Interviewer: An exposed tryptophan sits on a strand of our target, a polyketide cyclase / dehydrase and lipid transport protein from Planctomycetes bacterium CA13. Its sequence is: MSYQILHSVCEAPLEIPSGDIDLRQWLFGLSDEEYQKCAKGHLAAGSSLMPDGTQTSVNVESVGGHLMIQHYLPEISLQNQLKLVSHSDCWLFHLWYVHLKVTWEIEVLPMSATKCLFQNTVVVEHDRLIMKVLTALFFGSMFLRKHNAAETPRFAENLVEMTLRKSENGSIAR

The starting 75-residue minibinder is: MSESKRLALLALIASFRFYEEYGDEDDLAQVYQKARKKGFRFTPEEIAEAMREQGFSVDQIERLLKLIERLDERQ

A model of the two together, with the target as the first chain:
């Protein structure tokens, strides 16, 4: 029993073969500094291992005046597809606590032998209908859509940069 | 308390919720260490007050304070 607040799909083309990309290595390897480069309001990122060996990704961001802290657990973890779910802690206007369910799906779709499409999907849900209504009234979804649209090309650029850096290091064999 | 310090404290509290559910002490430790690296220091009173404002029980507050003590000892 949950109500969808946001469903955003954003895409960016990549001038690199899809087979060269490892989304798991990229996402679970993101540092504060790399994450901060990808959008205004990205504050911190890290990864950890749960006791059962499951990799997690934590990030902290301020979007539209709201503090959001995601603790992502993977539901799908493949080289070319991540589906991560977070029971996120959110403080509206940095003041009022709200629990949100955030699903983050990242996918790399081949377009040709040398090109692929980076797809960034974010779904935000809440257990109470009133929160869906309040979000629509305060234009919260619009700020989230703008944030997701702005971060997608920068995530895509970072992904390519990190992939090429790894390829260069492997080629040099030093 | 500054706004950035308060946000870091809220992030610590969020990581404590995650720790209580999933046992991920590594996540809690890294969030705590990132705050310390930025120069933020939280007194037990500051942590307790923030947790009370967020509706945590006395037992939960005591557990986080003990965790913070252990994390400080490992440094």
């Amino acid at each position: 029993m949950s109500y969808q607040i946001l469903h955003s799909v954003c895409e960016a083309p990549l001038e690199i073969p899809s087979g060269d990309i490892d989304l798991r290595q990229w996402l679970f390897g993101l540092s504060d500094e790399e994450y901060q480069k990808c959008a205004k309001g990205h504050l911190a990122a890290g990864s950890s291992l749960m006791p059962d060996g499951t990799q997690t990704s934590v990030n902290v961001e301020s979007v539209g005046g709201h503090l959001m802290i995601q603790h992502y657990l993977p539901e799908i973890s493949l080289q070319n597809q991540l589906k991560l779910v977070s029971h996120s802690d959110c403080w509206l206007f940095h003041l009022w606590y709200v629990h949100l369910k955030v699903t983050w799906e990242i996918e790399v779709l081949p377009m040709s032998a040398t090109k692929c499409l980076f797809q960034n999907t974010v779904v935000v849900e809440h257990d109470r209908l009133i929160m869906k209504v309040l979000t629509a009234l305060f234009f919260g979804s619009m700020f989230l859509r703008k944030h997701n649209a702005a971060e997608t090309p920068r995530f895509a650029e970072n992904l390519v940069e990190m992939t090429l850096r790894k390829s260069e290091n492997g080629s040099i064999a030093r | 308390m500054s706004e950035s310090k308060r946000l870091a404290l809220l992030a610590l509290i969020a990581s404590f919720r995650f720790y209580e559910e999933y046992g991920d002490e590594d996540d809690l430790a890294q969030v705590y260490q990132k705050a310390r690296k930025k120069g933020f220091r939280f007194t037990p009173e500051e942590i307790a007050e923030a947790m009370r404002e967020q509706g945590f029980s006395v037992d939960q507050i005591e557990r986080l304070l003990k965790l913070i003590e252990r994390l400080d000892e490992r440094q």

How do they meet?

Designer: The binder's first two helices lie across the target's strands, while its third reaches that tryptophan, Trp91. Every structure and binding change here is computed, with none checked by measurement.

Interviewer: Could the binder mutations Leu7Glu and Asp27Thr boost binding?

Designer: Yes, the prediction improves. In the first helix, Glu7 keeps leucine's contacts with target Leu67 and His94 and adds a hydrogen bond to His94, while binder Glu3 loses its own. In the second, Thr27 trades a hydrogen bond to target His71 for packing against Val58, which may suit its methyl group. Either could be responsible, and both enter the working design.

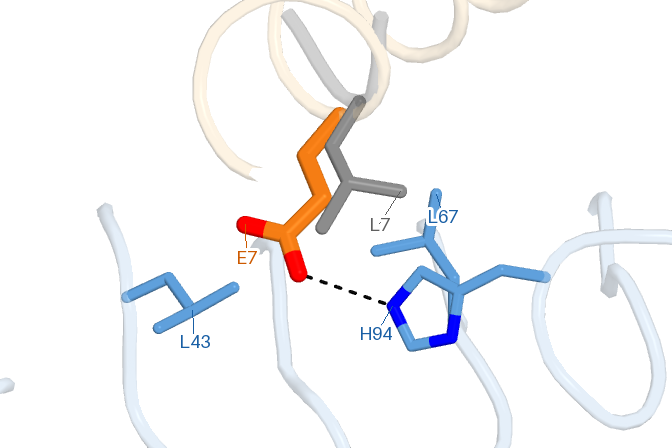
Leu7Glu near target Leu43, Leu67 and His94, with the old side chain gray, the new orange and target residues blue. Throughout, dashed lines are the polar contacts of just the one model drawn; a bond that most other predictions lack is treated as absent in the text.

Interviewer: If we swap in Ala14Ser and Tyr22Thr, does the binder hold on differently?

Designer: Not really; predicted binding is about the same. Ser14 still touches target Ile69 and Asp89 and adds hydrogen bonds to His71 and Asp89, but binder Ser15 loses its bond to His71. Thr22 meets target Met50 instead of Leu73. Gains and losses may cancel, and the working design stays.

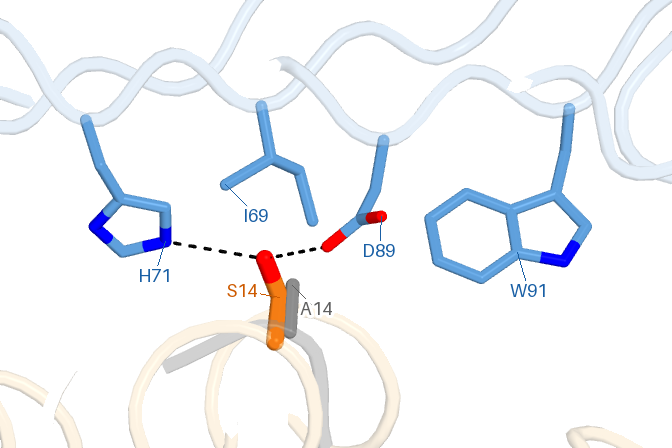
Ala14Ser beside target Ile69, His71 and Asp89.

Interviewer: Does binding survive Arg6Phe with Ala11Arg?

Designer: No, it is predicted to weaken sharply, with no reliable placement on the target. Phenylalanine cannot make binder Arg6's hydrogen bond to the target's His94 backbone. Binder Ala11 only grazes target Val60 and Ile69, where a long, charged arginine may fit poorly.

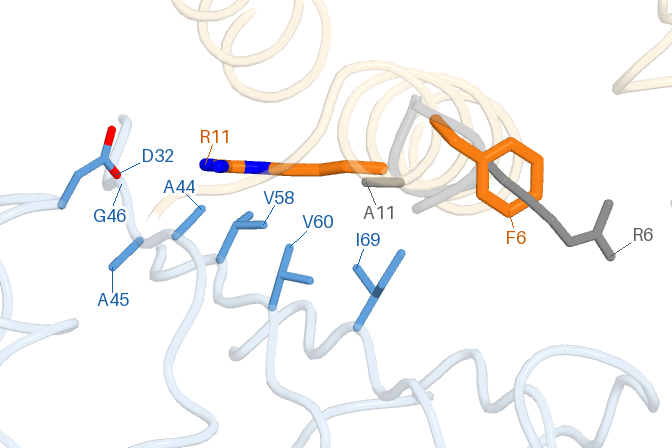
Ala11Arg and Arg6Phe, with target Val58, Val60 and Ile69.

Interviewer: Could Leu10Phe and Arg17Trp strengthen the interaction?

Designer: No, they likely reduce binding greatly, and the pose becomes uncertain. Both lie in the first helix: Leu10 rests against target Leu67 and Trp91, and Arg17 forms a salt bridge with target Asp89. Tryptophan removes that charge, and phenylalanine may be the wrong shape.

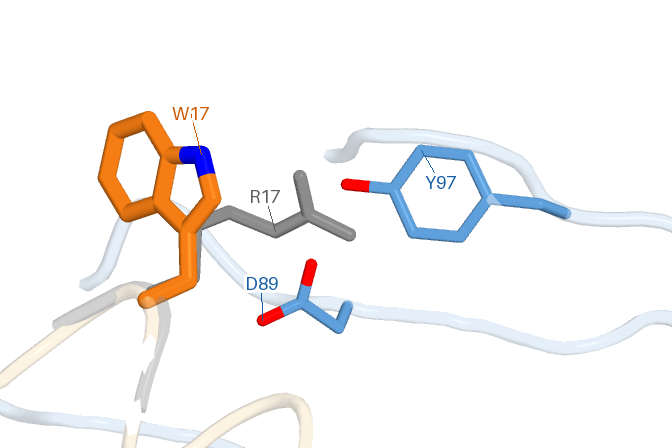
Arg17Trp overlaid on the working design's pose, near target Asp89 and Tyr97.

Interviewer: With Arg17Ile and Gln54Gly, does the grip change?

Designer: Yes, the modelled grip is far weaker, with no dependable pose. Isoleucine cannot pair with target Asp89 either. Glycine removes the third-helix side chain that touches and hydrogen-bonds to target Trp91, and may loosen that helix.

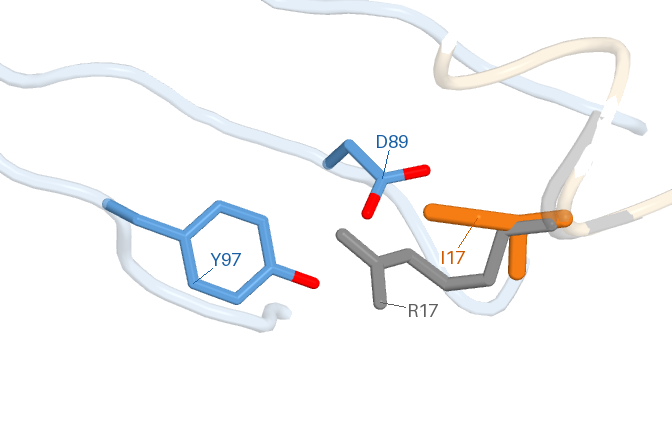
Arg17Ile overlaid on the working design's pose, near target Asp89 and Tyr97.

Interviewer: Does binding come through Tyr22Trp and Asp26Ala intact?

Designer: No, the prediction is much worse, and the mutant finds no clear position. Binder Tyr22 touches target Leu73, where tryptophan may be too bulky. Asp26, in the second helix, hydrogen-bonds to target Ser48, which alanine's side chain cannot do.

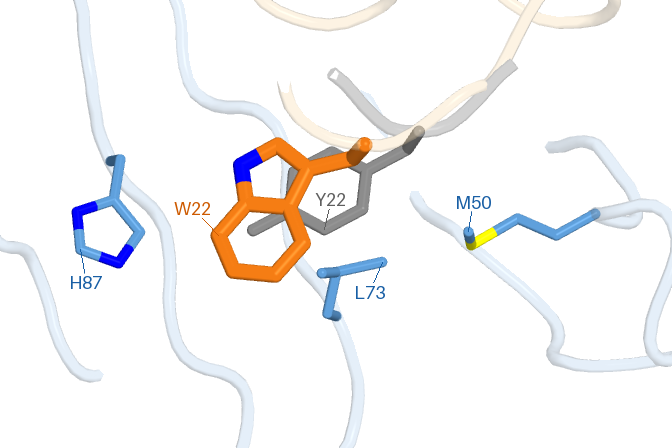
Tyr22Trp with target Met50, Leu73 and His87.

Interviewer: Could Phe18Tyr and Asp26Ile improve binding?

Designer: No, predicted binding falls steeply, leaving no trustworthy pose. Binder Phe18 lies against target His71 and Leu73, perhaps without room for a hydroxyl. Isoleucine offers target Ser48 no polar partner.

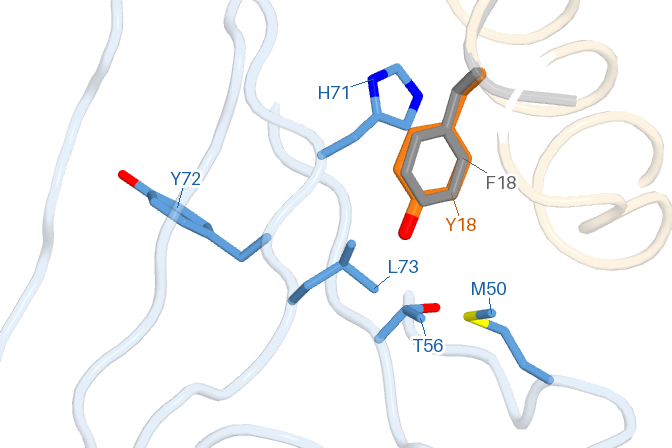
Phe18Tyr overlaid on the working design's pose, near target Thr56, His71 and Leu73.

Interviewer: Does the Leu10Val and Asp26Thr mutant hold on any differently?

Designer: Yes, it is expected to lose much of its hold, and its placement is unclear. Shorter valine may not span target Leu67 and Trp91 as leucine does. Threonine can hydrogen-bond, but may miss target Ser48. Both are also branched near the backbone, which helices tend to disfavor.

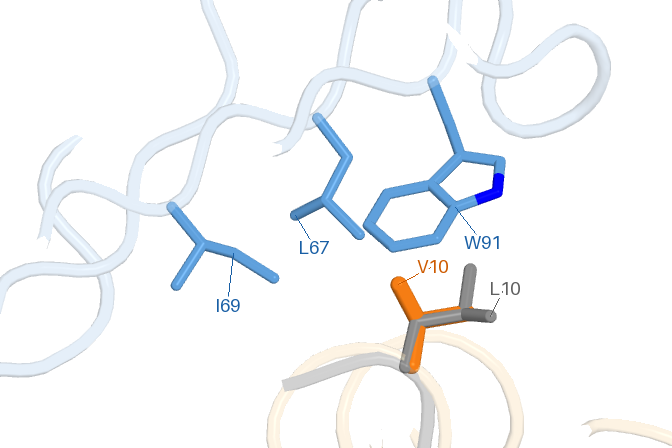
Leu10Val overlaid on the working design's pose, near target Leu67, Ile69 and Trp91.

Interviewer: Does binding withstand Ser15Val and Asp26Tyr?

Designer: No, computed binding drops heavily, without a convincing pose. Valine lacks the hydroxyl that links binder Ser15 to target His71, though the Ala14Ser and Tyr22Thr mutant loses that bond without net harm. That casts more suspicion on the large ring replacing Asp26 beside target Ser48.

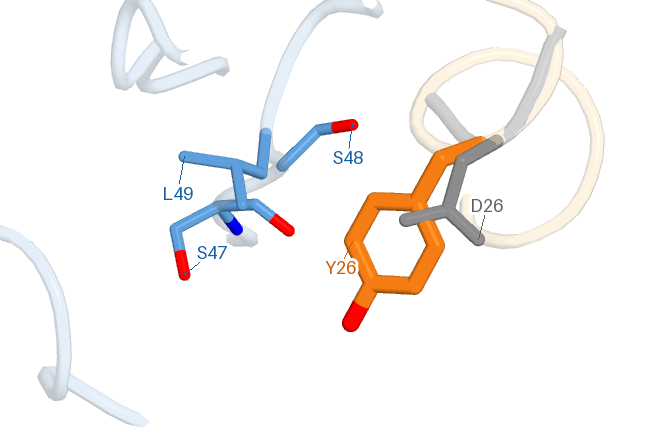
Asp26Tyr overlaid on the working design's pose, near target Ser47, Ser48 and Leu49.

Interviewer: Might Ala14Leu and Lys38Gly tighten binding?

Designer: No, it is predicted to be far weaker, and the binder sits differently. Position 14 leaves target Ile69 and Asp89 for Ala44, Ala45 and Val58, suggesting that leucine outgrows the original space. Binder Lys38, in the second helix, only brushes target Leu43, and glycine makes no lasting contact.

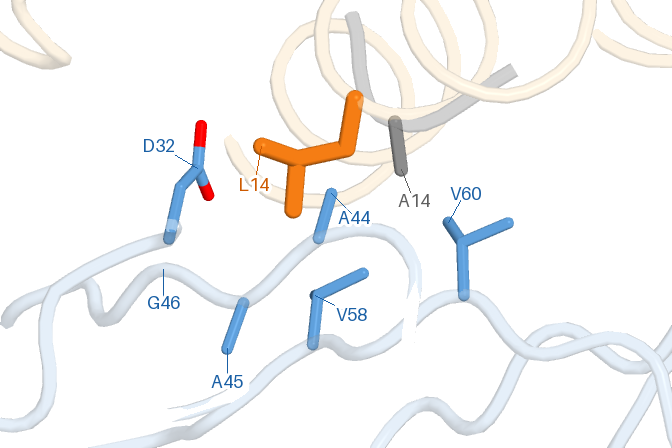
Ala14Leu near target Ala44, Ala45 and Val58, with the old binder overlaid on the mutant's pose.

Interviewer: If we introduce Asp26His and Gln30His, does the hold change?

Designer: Yes, the predicted hold is much poorer, with no settled pose. Binder Asp26 and Gln30, a helical turn apart, hydrogen-bond to target Ser48 and the Ser47 backbone respectively. Histidine rings may not reproduce that geometry.

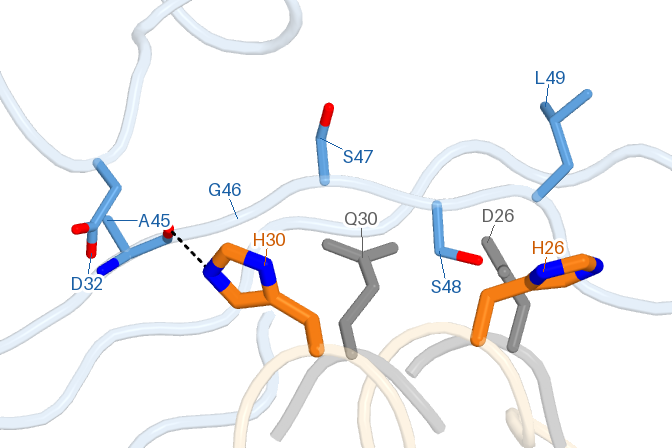
Gln30His and Asp26His beside target Gly46, Ser47 and Ser48.

Interviewer: Does binding survive Glu3Leu and Asp24Thr?

Designer: Yes, it stays about level in the prediction. Binder Glu3 hardly reaches target His94, whereas Leu3 meets Leu43 and Val60. In the binder's loop, Thr24 keeps contact with target Met50 but gives up hydrogen bonds to Ser48 and Thr56. Binder Thr27 leaves target Val58 and replaces Asp26 as Ser48's hydrogen-bond partner, while binder Lys38 pairs with target Asp32. These shifts may balance out; neither mutation is kept.

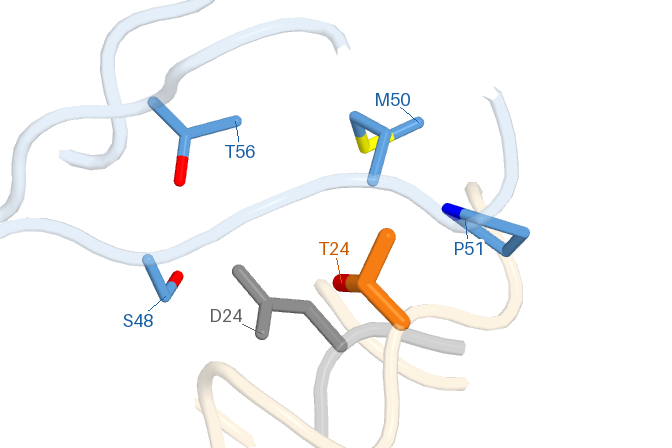
Asp24Thr with target Ser48, Met50 and Thr56.

Interviewer: Could Lys34Tyr and Gln54Arg raise affinity?

Designer: No, they likely lower it greatly, and the pose is unresolved. Binder Lys34, in the second helix, forms a salt bridge with target Asp32 and a hydrogen bond to the Ala45 backbone. Tyrosine cannot supply that charge, and arginine may fit target Trp91 less well than glutamine.

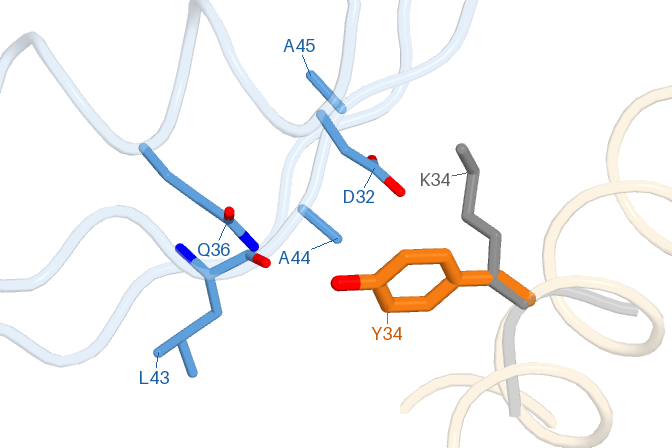
Lys34Tyr overlaid on the working design's pose, near target Asp32, Gln36 and Ala45.

Interviewer: Does swapping in Glu7Met and Asp24Glu alter the grip?

Designer: Yes, modelled binding is far worse, with no credible pose. Methionine forgoes the hydrogen bond to target His94, but the starting leucine lacks it too. Glutamate may overshoot target Ser48 and Thr56, yet the Thr24 mutant manages without those bonds. Lost contacts alone don't explain this one.

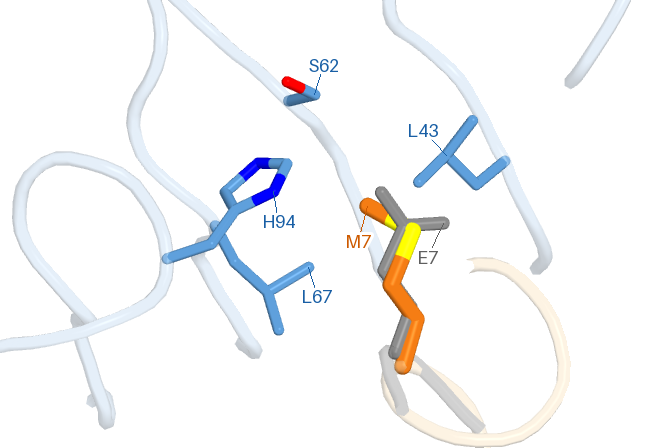
Glu7Met beside target Ser62, Leu67 and His94.

Interviewer: Is binding preserved with Arg6Met and Ala14His?

Designer: No, it is expected to weaken severely, and the binder's position is uncertain. Methionine cannot replace arginine's bond to the target's His94 backbone, and histidine may crowd target Ile69 and Asp89, where alanine fits.

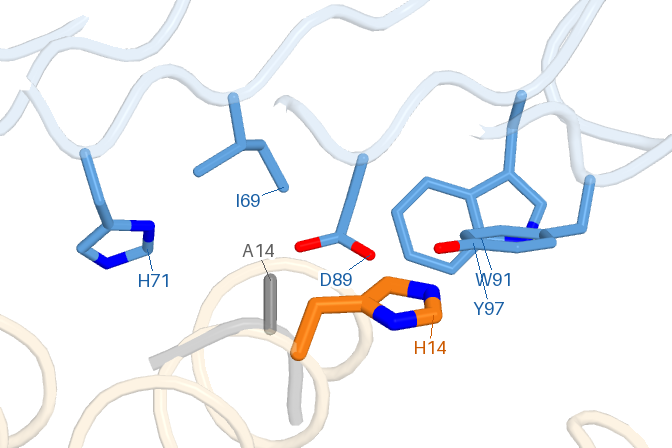
Ala14His overlaid on the working design's pose, near target Ile69, His71 and Asp89.

Interviewer: Could Arg6Thr and Ala14Asn enhance binding?

Designer: No, the prediction is far poorer, without a reliable pose. Threonine is probably too short to reach the target's His94 backbone. Asparagine is polar like serine but larger, so size may be the limit beside target Ile69 and Asp89.

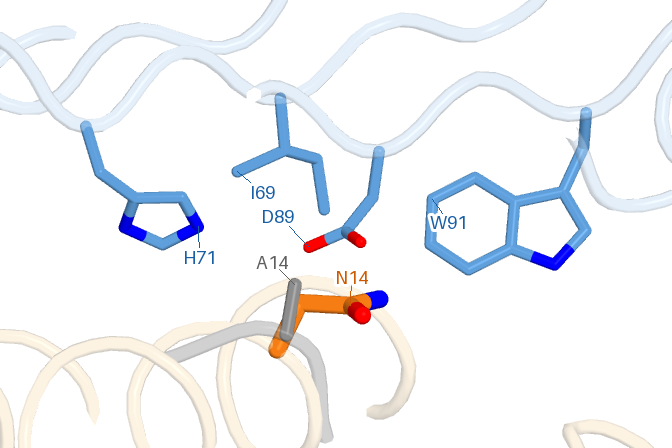
Ala14Asn among target Ile69, His71 and Asp89.

Interviewer: With Leu10Glu and Tyr22Phe, does the binder hold on differently?

Designer: Yes, its predicted hold largely disappears, along with any clear pose. Glutamate brings a charge to the nonpolar patch of target Leu67 and Trp91. That seems the likelier cause, since phenylalanine retains the ring that meets target Leu73.

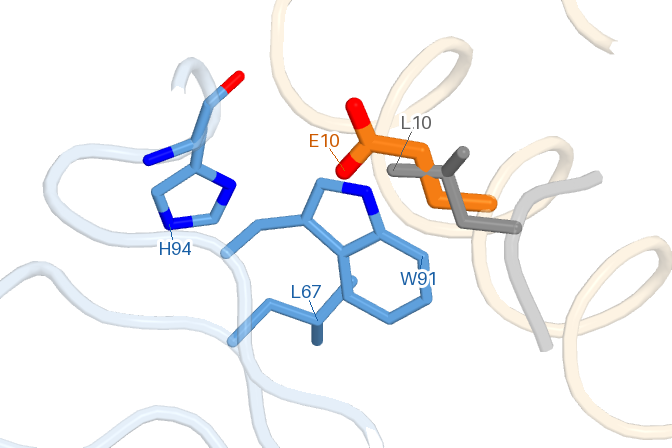
Leu10Glu near target Leu67, Trp91 and His94.

Interviewer: Does binding survive Ala14Ser with Val31Ile?

Designer: Yes, and it is predicted to improve. Ser14 again keeps its contacts with target Ile69 and Asp89 and hydrogen-bonds to His71 and Asp89, while binder Ser15 loses its bond. In the second helix, Val31 has no consistent target contact, but the longer Ile31 reaches target Val58. Binder Ala11 and Phe18 also gain packing on target Val60 and Thr56 respectively, and binder Arg17 bonds to the target's His87 backbone. Neither mutation is tested alone, so the credit is shared, and both join the working design.

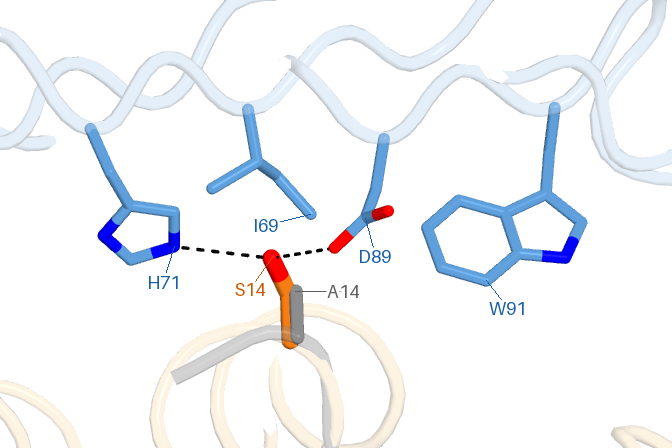
Ala14Ser with target Ile69, His71, Asp89 and Trp91.

Interviewer: Which design comes out best overall?

Designer: That one, carrying Leu7Glu, Ala14Ser, Asp27Thr and Val31Ile. Its predicted binding is far better than the start's, and its interface is modelled with confidence. Its sequence is: MSESKREALLALISSFRFYEEYGDEDTLAQIYQKARKKGFRFTPEEIAEAMREQGFSVDQIERLLKLIERLDERQ

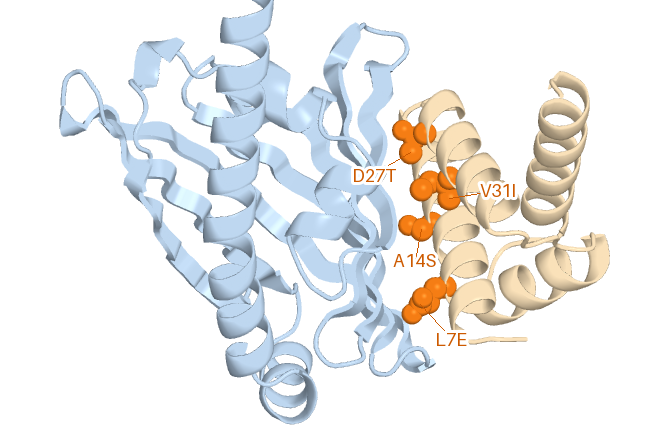
The final complex, with the target pale blue, the binder pale orange and side chains that differ from the start as orange spheres.

Interviewer: What does this target want from a binder?

Designer: The predictions favor close-fitting nonpolar contacts bordered by polar ones, though paired mutations make each preference an inference. For packing, they favor binder Leu10 on target Leu67 and Trp91, binder Phe18 on target His71 and Leu73, and binder Thr27 and Ile31 on target Val58. Binder positions 11 and 14 seem to need small side chains, with serine at 14 adding hydrogen bonds.

They also favor positive charges at binder Arg17 and Lys34, facing target Asp89 and Asp32 respectively. Binder Arg6 and Glu7 hydrogen-bond to target His94, binder Gln30 to the target's Ser47 backbone, and binder Gln54 to target Trp91. Binder Asp26 looks worth keeping beside target Ser48, since every mutant replacing it fares much worse, while positions 3, 22 and 24 tolerate some change. The predictions argue against bulk at 11 or 14, charge or a different shape at 10, and removing either salt bridge.